# Reading an antibody interface with ribosomal protein L7/L12

The target is ribosomal protein L7/L12 from Streptomycetaceae, possibly a single domain of it: MADEYFLLVCDDVPHDVMLTDPGLRVMDVVQVVRRLTGLSLWHSEVLVTRVPAMIITGVPEEDAAAAVSALRDAGAQAETREQPEPDFPKH

The starting binder is an antibody Fv: VH: QVQLVQSGAEVKKPGASVKVSCKAFGYTSTDPEIHWVRQAPGQGLEWVGWIYLNGPWKRYAQKFQGRVTMTRDTSISTAYMELSRLRSDDTAVYYCARDLFSSYSDVDSWGQGTMVTVSS VL: DIQMTQSPSSVSASVGDRVTIACQASQYIYIYLNWYQQRPGKAPQLLIYYASNLESGVPSRFSGSGSGTDFTLTINSLQPEDFATYYCQQVGVEPYTFGGGTKLEIK

Predicted structure:
């Protein structure tokens, strides 16, 4: 839906955000995930307890970095990953 | 302790806008999420939305989408709620409240309320 | 939106009585329900978070229970200062809707 428009406007390669370990302050991490994703509190809690989990997909590098920073400030381990470039002639 | 102090009462005409401020005092180690809740005279409580003071995140109840704008000034720990195209049924006390999900040691904190009166 | 149905809308009771207030959600919210007390002319104050957890400084005569869709606030040994309006609020799914309130009057 917005992916093609996003690529045309932004020069950055899209990034994903992975939560790899919620750490000790699980509920603080759940609140961060809720803010980042808009998921219900219940769904956010499920996601945080099933690491590794994809929190955000296909965002600009700076947005992915901000998300990772917020997760780490809450005591979690998280990382960004570049999305692979689309294969236009899909086989 | 965290304390929320709101701007003073406002009297507005229909069609105008109002901007209410909420300043947080007594920094804690928790990141503040400020919720806005309103209460029409003699009525119950209605959730308007939230804004995060230390990041770009915010959400509005669908009922207010397109009329409410929440902003922040992180340098003075202040959240703002602006409601536009006011009508008489927007007359209410508007409260800001710290994190509705508090499991921390801090006492839950609500501002004192800001009365907004919309009259012709 | 999740509708929160609170009952009764008002109750009259004597000091020392046990009062029970119910709150029902129109959809499953697990335990993500808060209870508030609001005294006349004052902002609401949190009593109970996540259905059953007593907020710091709240007297032990207050308790909450329930999960899923049905929740209860209980006040044991009612005191004169408990004369107020009580609200439930679901905090599981936006918009975070409130119940209609229960006005507690002391006989």

Antibody residues are marked HC for heavy chain or LC for light chain, and unmarked residues belong to the target. Numbering is sequential along each chain.

The site is mostly helical. The heavy chain gathers around the positively charged R34 and R35, reaching Q31, L36 and A70 as well. The light chain lies mainly against the hydrophobic L41 and W42, with the loop residue S40 and the acidic E45 nearby.

All structures and changes in binding described here are predictions, not measurements. Each round alters the running best, initially the starting design, and is judged against it.

## 1. HC E33D

HC E33, in CDR-H1, forms salt bridges with R34 and R35. With aspartate there, the design is predicted to bind worse, and the change is dropped. The variant has no reliable pose, but aspartate keeps the charge on a shorter side chain, so reach may matter.

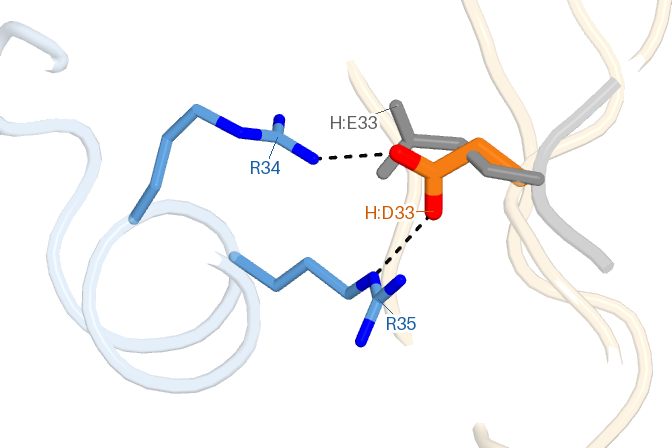
HC E33D beside R34 and R35, with the old side chain gray, the new one orange and target residues blue. In every panel, a dashed line is a polar contact in that particular model; the text follows the consensus of the predictions, so the two can differ.

## 2. LC Y32M

LC Y32, in CDR-L1, rests against L41 and W42 and hydrogen-bonds to E45. Methionine makes a far poorer predicted binder, so tyrosine stays. The new contacts are uncertain. Methionine is hydrophobic but has neither a flat ring nor a hydroxyl, and it probably cannot serve the nonpolar patch and the carboxylate together.

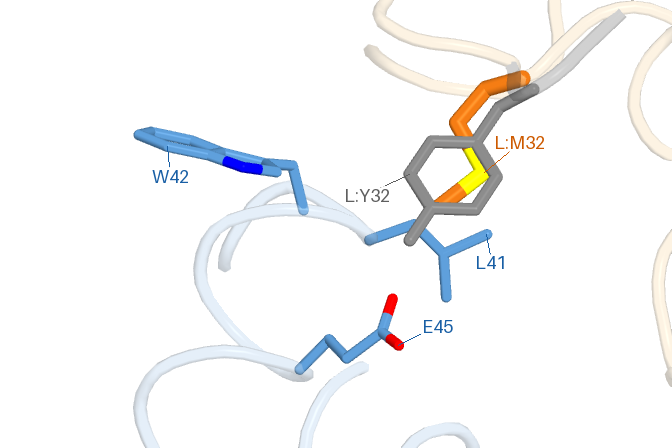
LC Y32M overlaid on the earlier design's pose, with L41, W42 and E45.

## 3. HC W50Y

HC W50, in CDR-H2, lies against R35. The tyrosine variant is expected to be a weaker binder and is set aside. It cannot be placed with confidence, though a smaller ring plausibly covers the arginine less well than the broad indole does.

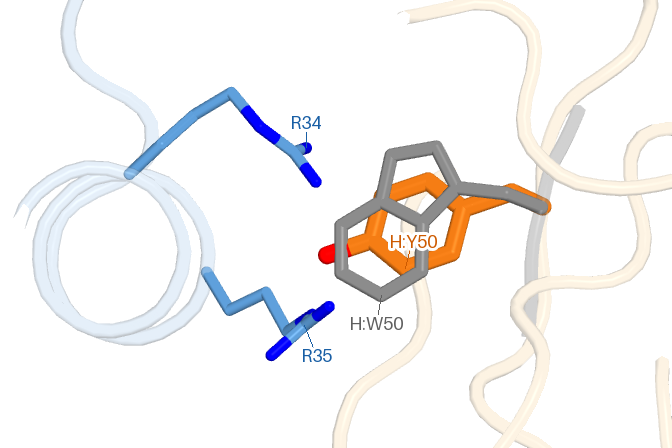
HC W50Y near R34 and R35.

## 4. HC Y52E + HC R59W

In CDR-H2, HC Y52 packs against R35, while HC R59 hydrogen-bonds to the backbone of R34 and R35. Replacing both gives a design predicted to bind far worse, and neither change is kept. No dependable pose emerges. Lost ring packing, lost hydrogen bonds and the bulk of tryptophan could all contribute, and this round cannot separate them.

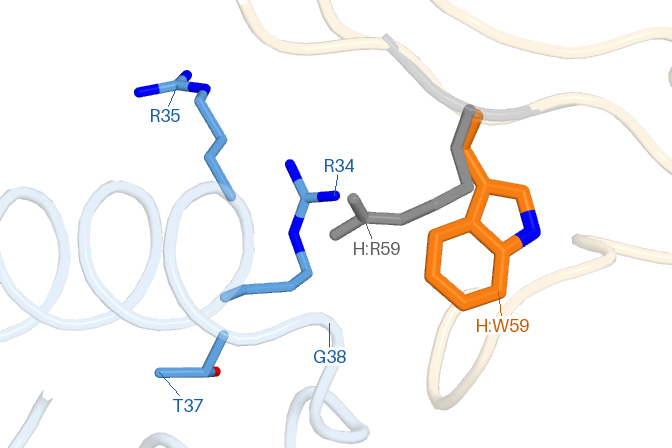
HC R59W laid onto the earlier design's pose, with R34, R35, T37 and G38.

## 5. HC Y104F

HC Y104, in CDR-H3, has no consistent contact with the target. Removing its hydroxyl leaves predicted binding about the same, and the running best stands. The phenylalanine packs against D28 and HC E33 gains packing on R35, while HC F101 loses touch with L41. These shifts may offset one another.

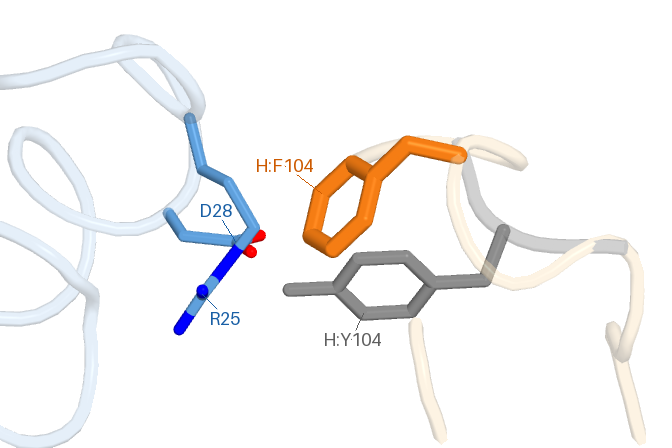
HC Y104F with R25 and D28.

## 6. HC W57F

HC W57, in CDR-H2, covers L36 and A70. The modelled interface deteriorates with phenylalanine, so tryptophan is retained. The variant's placement is unclear, but the smaller ring may be unable to span these nonpolar residues.

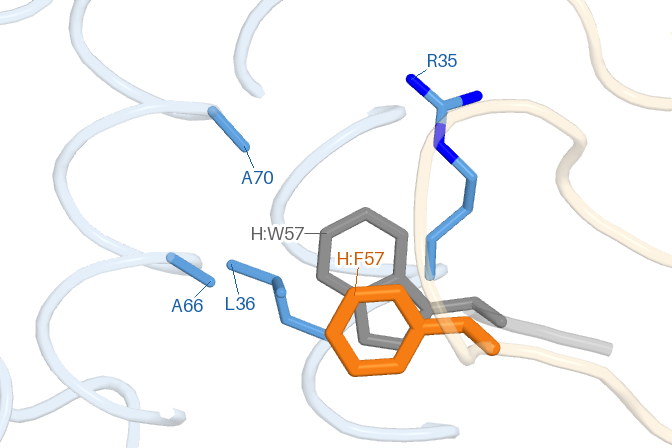
HC W57F among R35, L36, A66 and A70.

## 7. HC Y52D + HC Y104S

HC Y52 leans on R35, whereas HC Y104 has no steady partner on the target. The double variant is predicted to bind about as well as the running best and is not adopted.

Neither new residue holds a target contact, but HC E33 now packs against R35 and LC V93 against W42. Both rings therefore seem dispensable in this combination, perhaps through compensation. That casts suspicion on HC R59W in round 4, without proving it responsible.

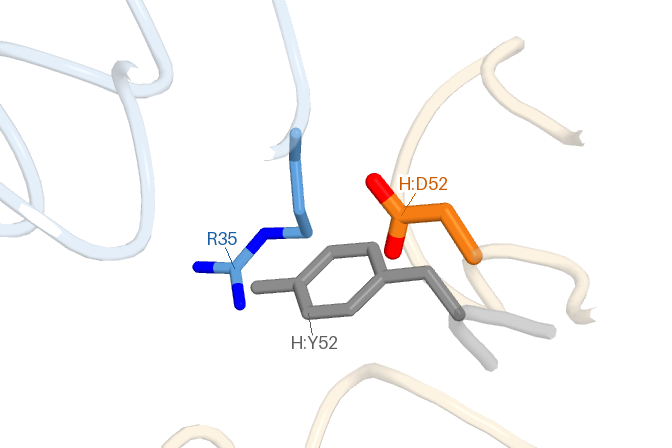
HC Y52D next to R35.

## 8. LC G92D

LC G92, in CDR-L3, hydrogen-bonds to L41, backbone to backbone. Aspartate here makes a far better predicted binder, which becomes the running best.

The original bond survives, the new side chain hydrogen-bonds to the backbone of L41 and W42, and LC Y28 gains packing on W42. Backbone NH groups at the start of a helix often lack partners within it, so the carboxylate probably acts as a helix cap. Glycine has no side chain to do this.

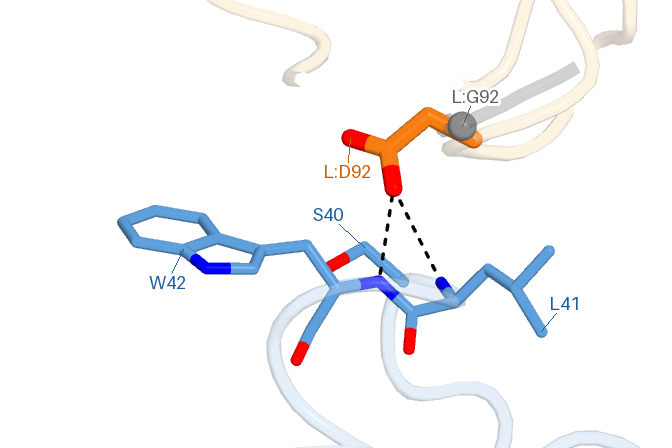
LC G92D with S40, L41 and W42.

## 9. HC F101L + LC V91L

In the running best, HC F101 in CDR-H3 packs against Q31 and R34, and LC V91 in CDR-L3 only grazes L41. With leucine at both positions the modelled interface improves, and the pair is carried forward.

HC L101 still packs against R34, and its backbone hydrogen-bonds to Q31. LC L91 remains at the edge of L41, while LC Y50 loses its contact there. The new hydrogen bond or a better fit between the loops might explain the gain, but neither change can be credited alone.

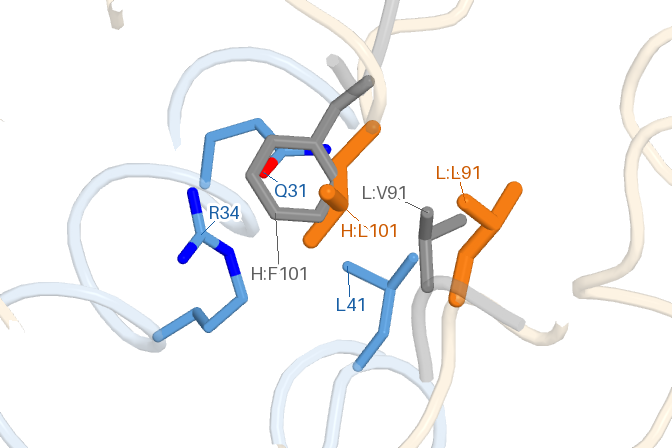
HC F101L + LC V91L with Q31, R34 and L41.

## 10. HC R59I

HC R59 hydrogen-bonds to the backbone of R34 and R35. The isoleucine variant is expected to be a weaker binder, so arginine remains. Isoleucine makes no lasting target contact, and HC W57 loses A70. A new salt bridge from LC E94 to R34 apparently cannot make up for removing a long hydrogen-bond donor.

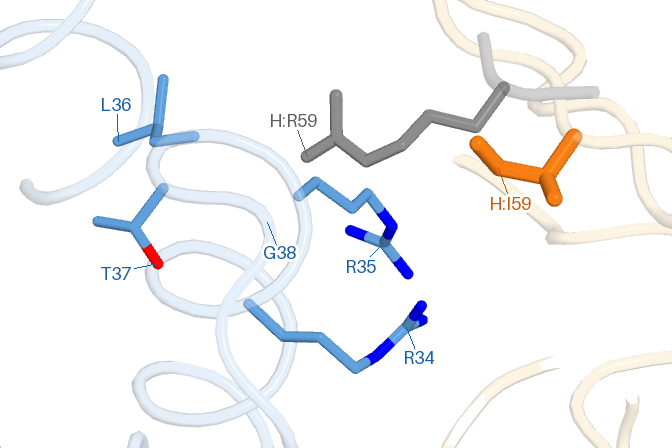
HC R59I beside the target stretch from R34 to G38.

## 11. LC L91N

LC L91 has only marginal contact with L41. With asparagine, the design is predicted to bind far worse and is discarded. The marginal contact persists, and HC W57 loses A70, which hardly explains so large a drop. One possibility is that leucine supports the antibody's own packing, where a polar amide fits badly.

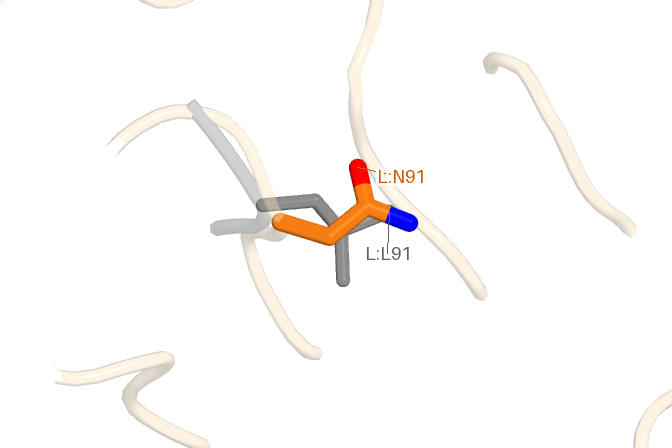
LC L91N, with no target residue near enough to be drawn.

## 12. LC V93Q

LC V93, in CDR-L3, just brushes S40. Glutamine leaves the modelled interface essentially unchanged, and valine stays. The new side chain also only brushes S40, suggesting that little depends on this position.

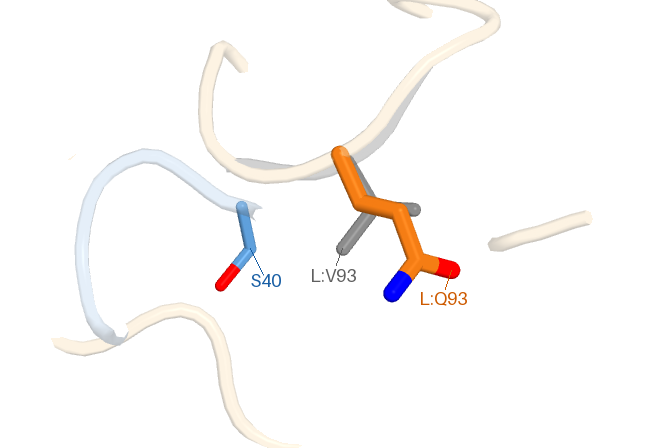
LC V93Q next to S40.

## 13. LC L91W

LC L91, at the fringe of L41, now becomes tryptophan. The result is a far poorer predicted binder, and leucine is kept.

Tryptophan does pack against L41, and HC W57 gains A66, so the contacts do not account for the loss. The large ring may strain the surrounding loops. Together with round 11, this suggests a need for a nonpolar side chain of moderate size.

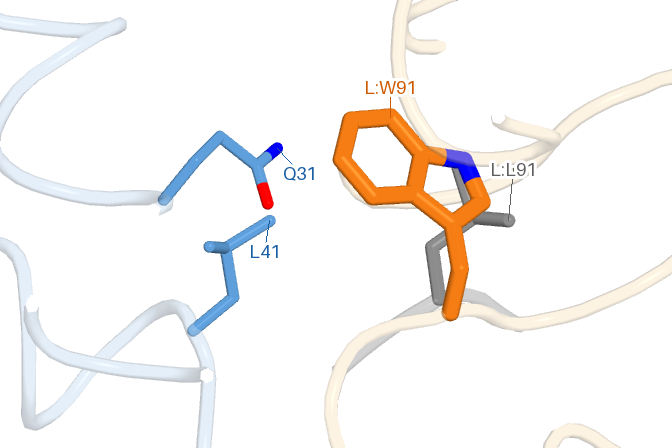
LC L91W with Q31 and L41.

## 14. LC Y32V + LC D92W

LC Y32 contacts L41, W42 and E45, and LC D92 hydrogen-bonds to the backbone of L41 and W42. The modelled interface deteriorates sharply when both are replaced, and the running best holds. There is no trustworthy pose to inspect. Losing the tyrosine and the proposed helix cap probably undermines the same patch, although their shares are unknown.

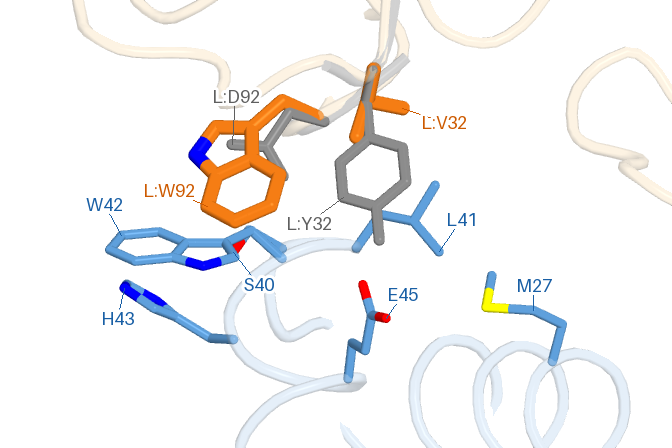
LC Y32V + LC D92W superposed on the earlier design's pose, with target residues including L41, W42 and E45.

## 15. HC E33D

The change from round 1 returns on the present running best, where HC E33 still forms salt bridges with R34 and R35. Again the design is predicted to bind worse, and glutamate stays.

This time there is a pose, in which aspartate keeps the salt bridges and also packs against R35. The contacts alone do not explain the result. The shorter side chain may reach its partners only with less favorable geometry.

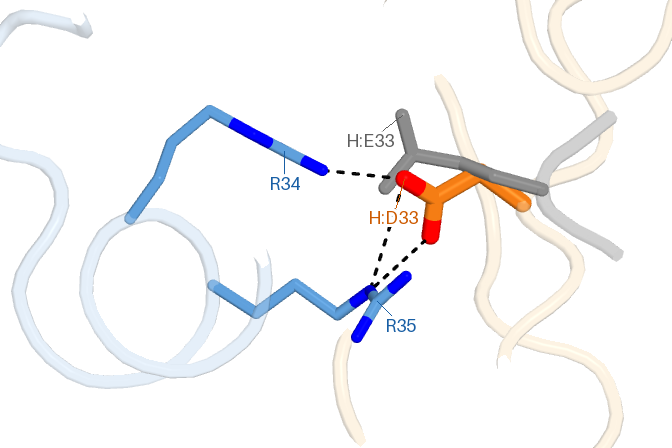
HC E33D with R34 and R35.

## 16. LC Y28N

LC Y28, in CDR-L1, rests on W42. The asparagine variant is expected to be a stronger binder and becomes the running best. Asparagine has no persistent target contact, but LC Y50 regains its packing against L41. Removing the ring may let the light chain settle more comfortably on this patch, which would make the benefit indirect.

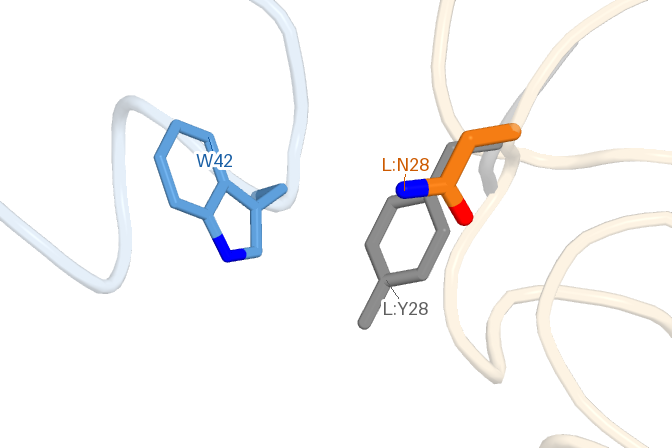
LC Y28N near W42.

## 17. HC V107S + LC D92Y

HC V107, in CDR-H3, has no regular target contact, while LC D92 bonds to the backbone of L41 and W42. The double variant is predicted to bind far worse and is not kept. Its pose is unresolved. As in round 14, an aromatic ring replaces the carboxylate, a likely cause, though the serine could also unsettle CDR-H3.

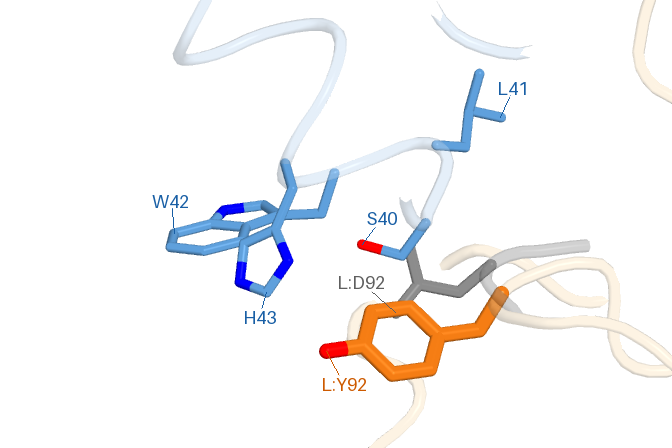
LC D92Y with S40, L41, W42 and H43.

## 18. LC E94Y

LC E94, in CDR-L3, makes only glancing contact with R34. Tyrosine gives a poorer predicted binder, so glutamate is retained. The tyrosine hydrogen-bonds to R34 and packs against G38, but HC R59 loses its bonds to the backbone of R34 and R35. That loss seems to outweigh both the new contacts and the relief of separating the like charges of HC R59 and R34.

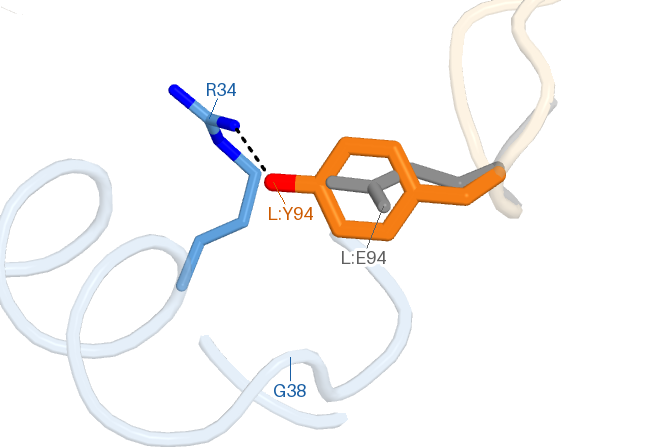
LC E94Y with R34 and G38.

## The best design of the series

The overall best is the design from round 16, carrying HC F101L + LC Y28N + LC V91L + LC G92D. It is a far better predicted binder than the start, and its interface is modelled with confidence. In that model, HC Y104 also hydrogen-bonds to D28, and LC Y30 packs against W42.

Its sequence is: VH: QVQLVQSGAEVKKPGASVKVSCKAFGYTSTDPEIHWVRQAPGQGLEWVGWIYLNGPWKRYAQKFQGRVTMTRDTSISTAYMELSRLRSDDTAVYYCARDLLSSYSDVDSWGQGTMVTVSS VL: DIQMTQSPSSVSASVGDRVTIACQASQNIYIYLNWYQQRPGKAPQLLIYYASNLESGVPSRFSGSGSGTDFTLTINSLQPEDFATYYCQQLDVEPYTFGGGTKLEIK

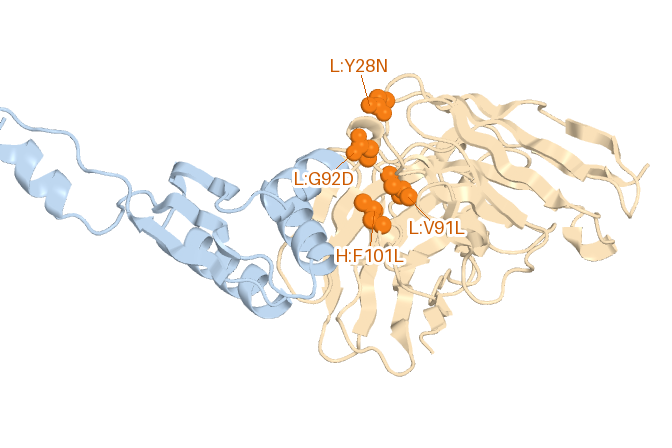
The whole final complex, with the target pale blue, the binder pale orange and side chains that differ from the start as orange spheres.

## What this target wants from a binder

Around L41 and W42, the predictions favor a small hydrogen-bond acceptor facing the backbone and aromatic rings against the side chains. Aspartate at LC 92 gives the one large gain traceable to a single change. Tyrosine at LC 32 combines packing with a bond to E45, with LC Y30 and LC Y50 covering the same patch.

Around R34 and R35, they favor glutamate over aspartate at HC 33, and arginine at HC 59 to reach the target backbone. Tryptophan is preferred to the smaller rings tried at HC 50, against R35, and HC 57, against L36 and A70. Leucines at HC 101 and LC 91 are favored as a pair, and asparagine over tyrosine at LC 28. HC 52, HC 104 and LC 93 appear more tolerant in the backgrounds tested.

The predictions argue against asparagine or tryptophan at LC 91, against combinations that put an aromatic ring at LC 92, and against changes that displace HC R59. Added contacts do not reliably improve predicted binding here, so preserving the hydrogen bonds to the target's backbone is the safer guide.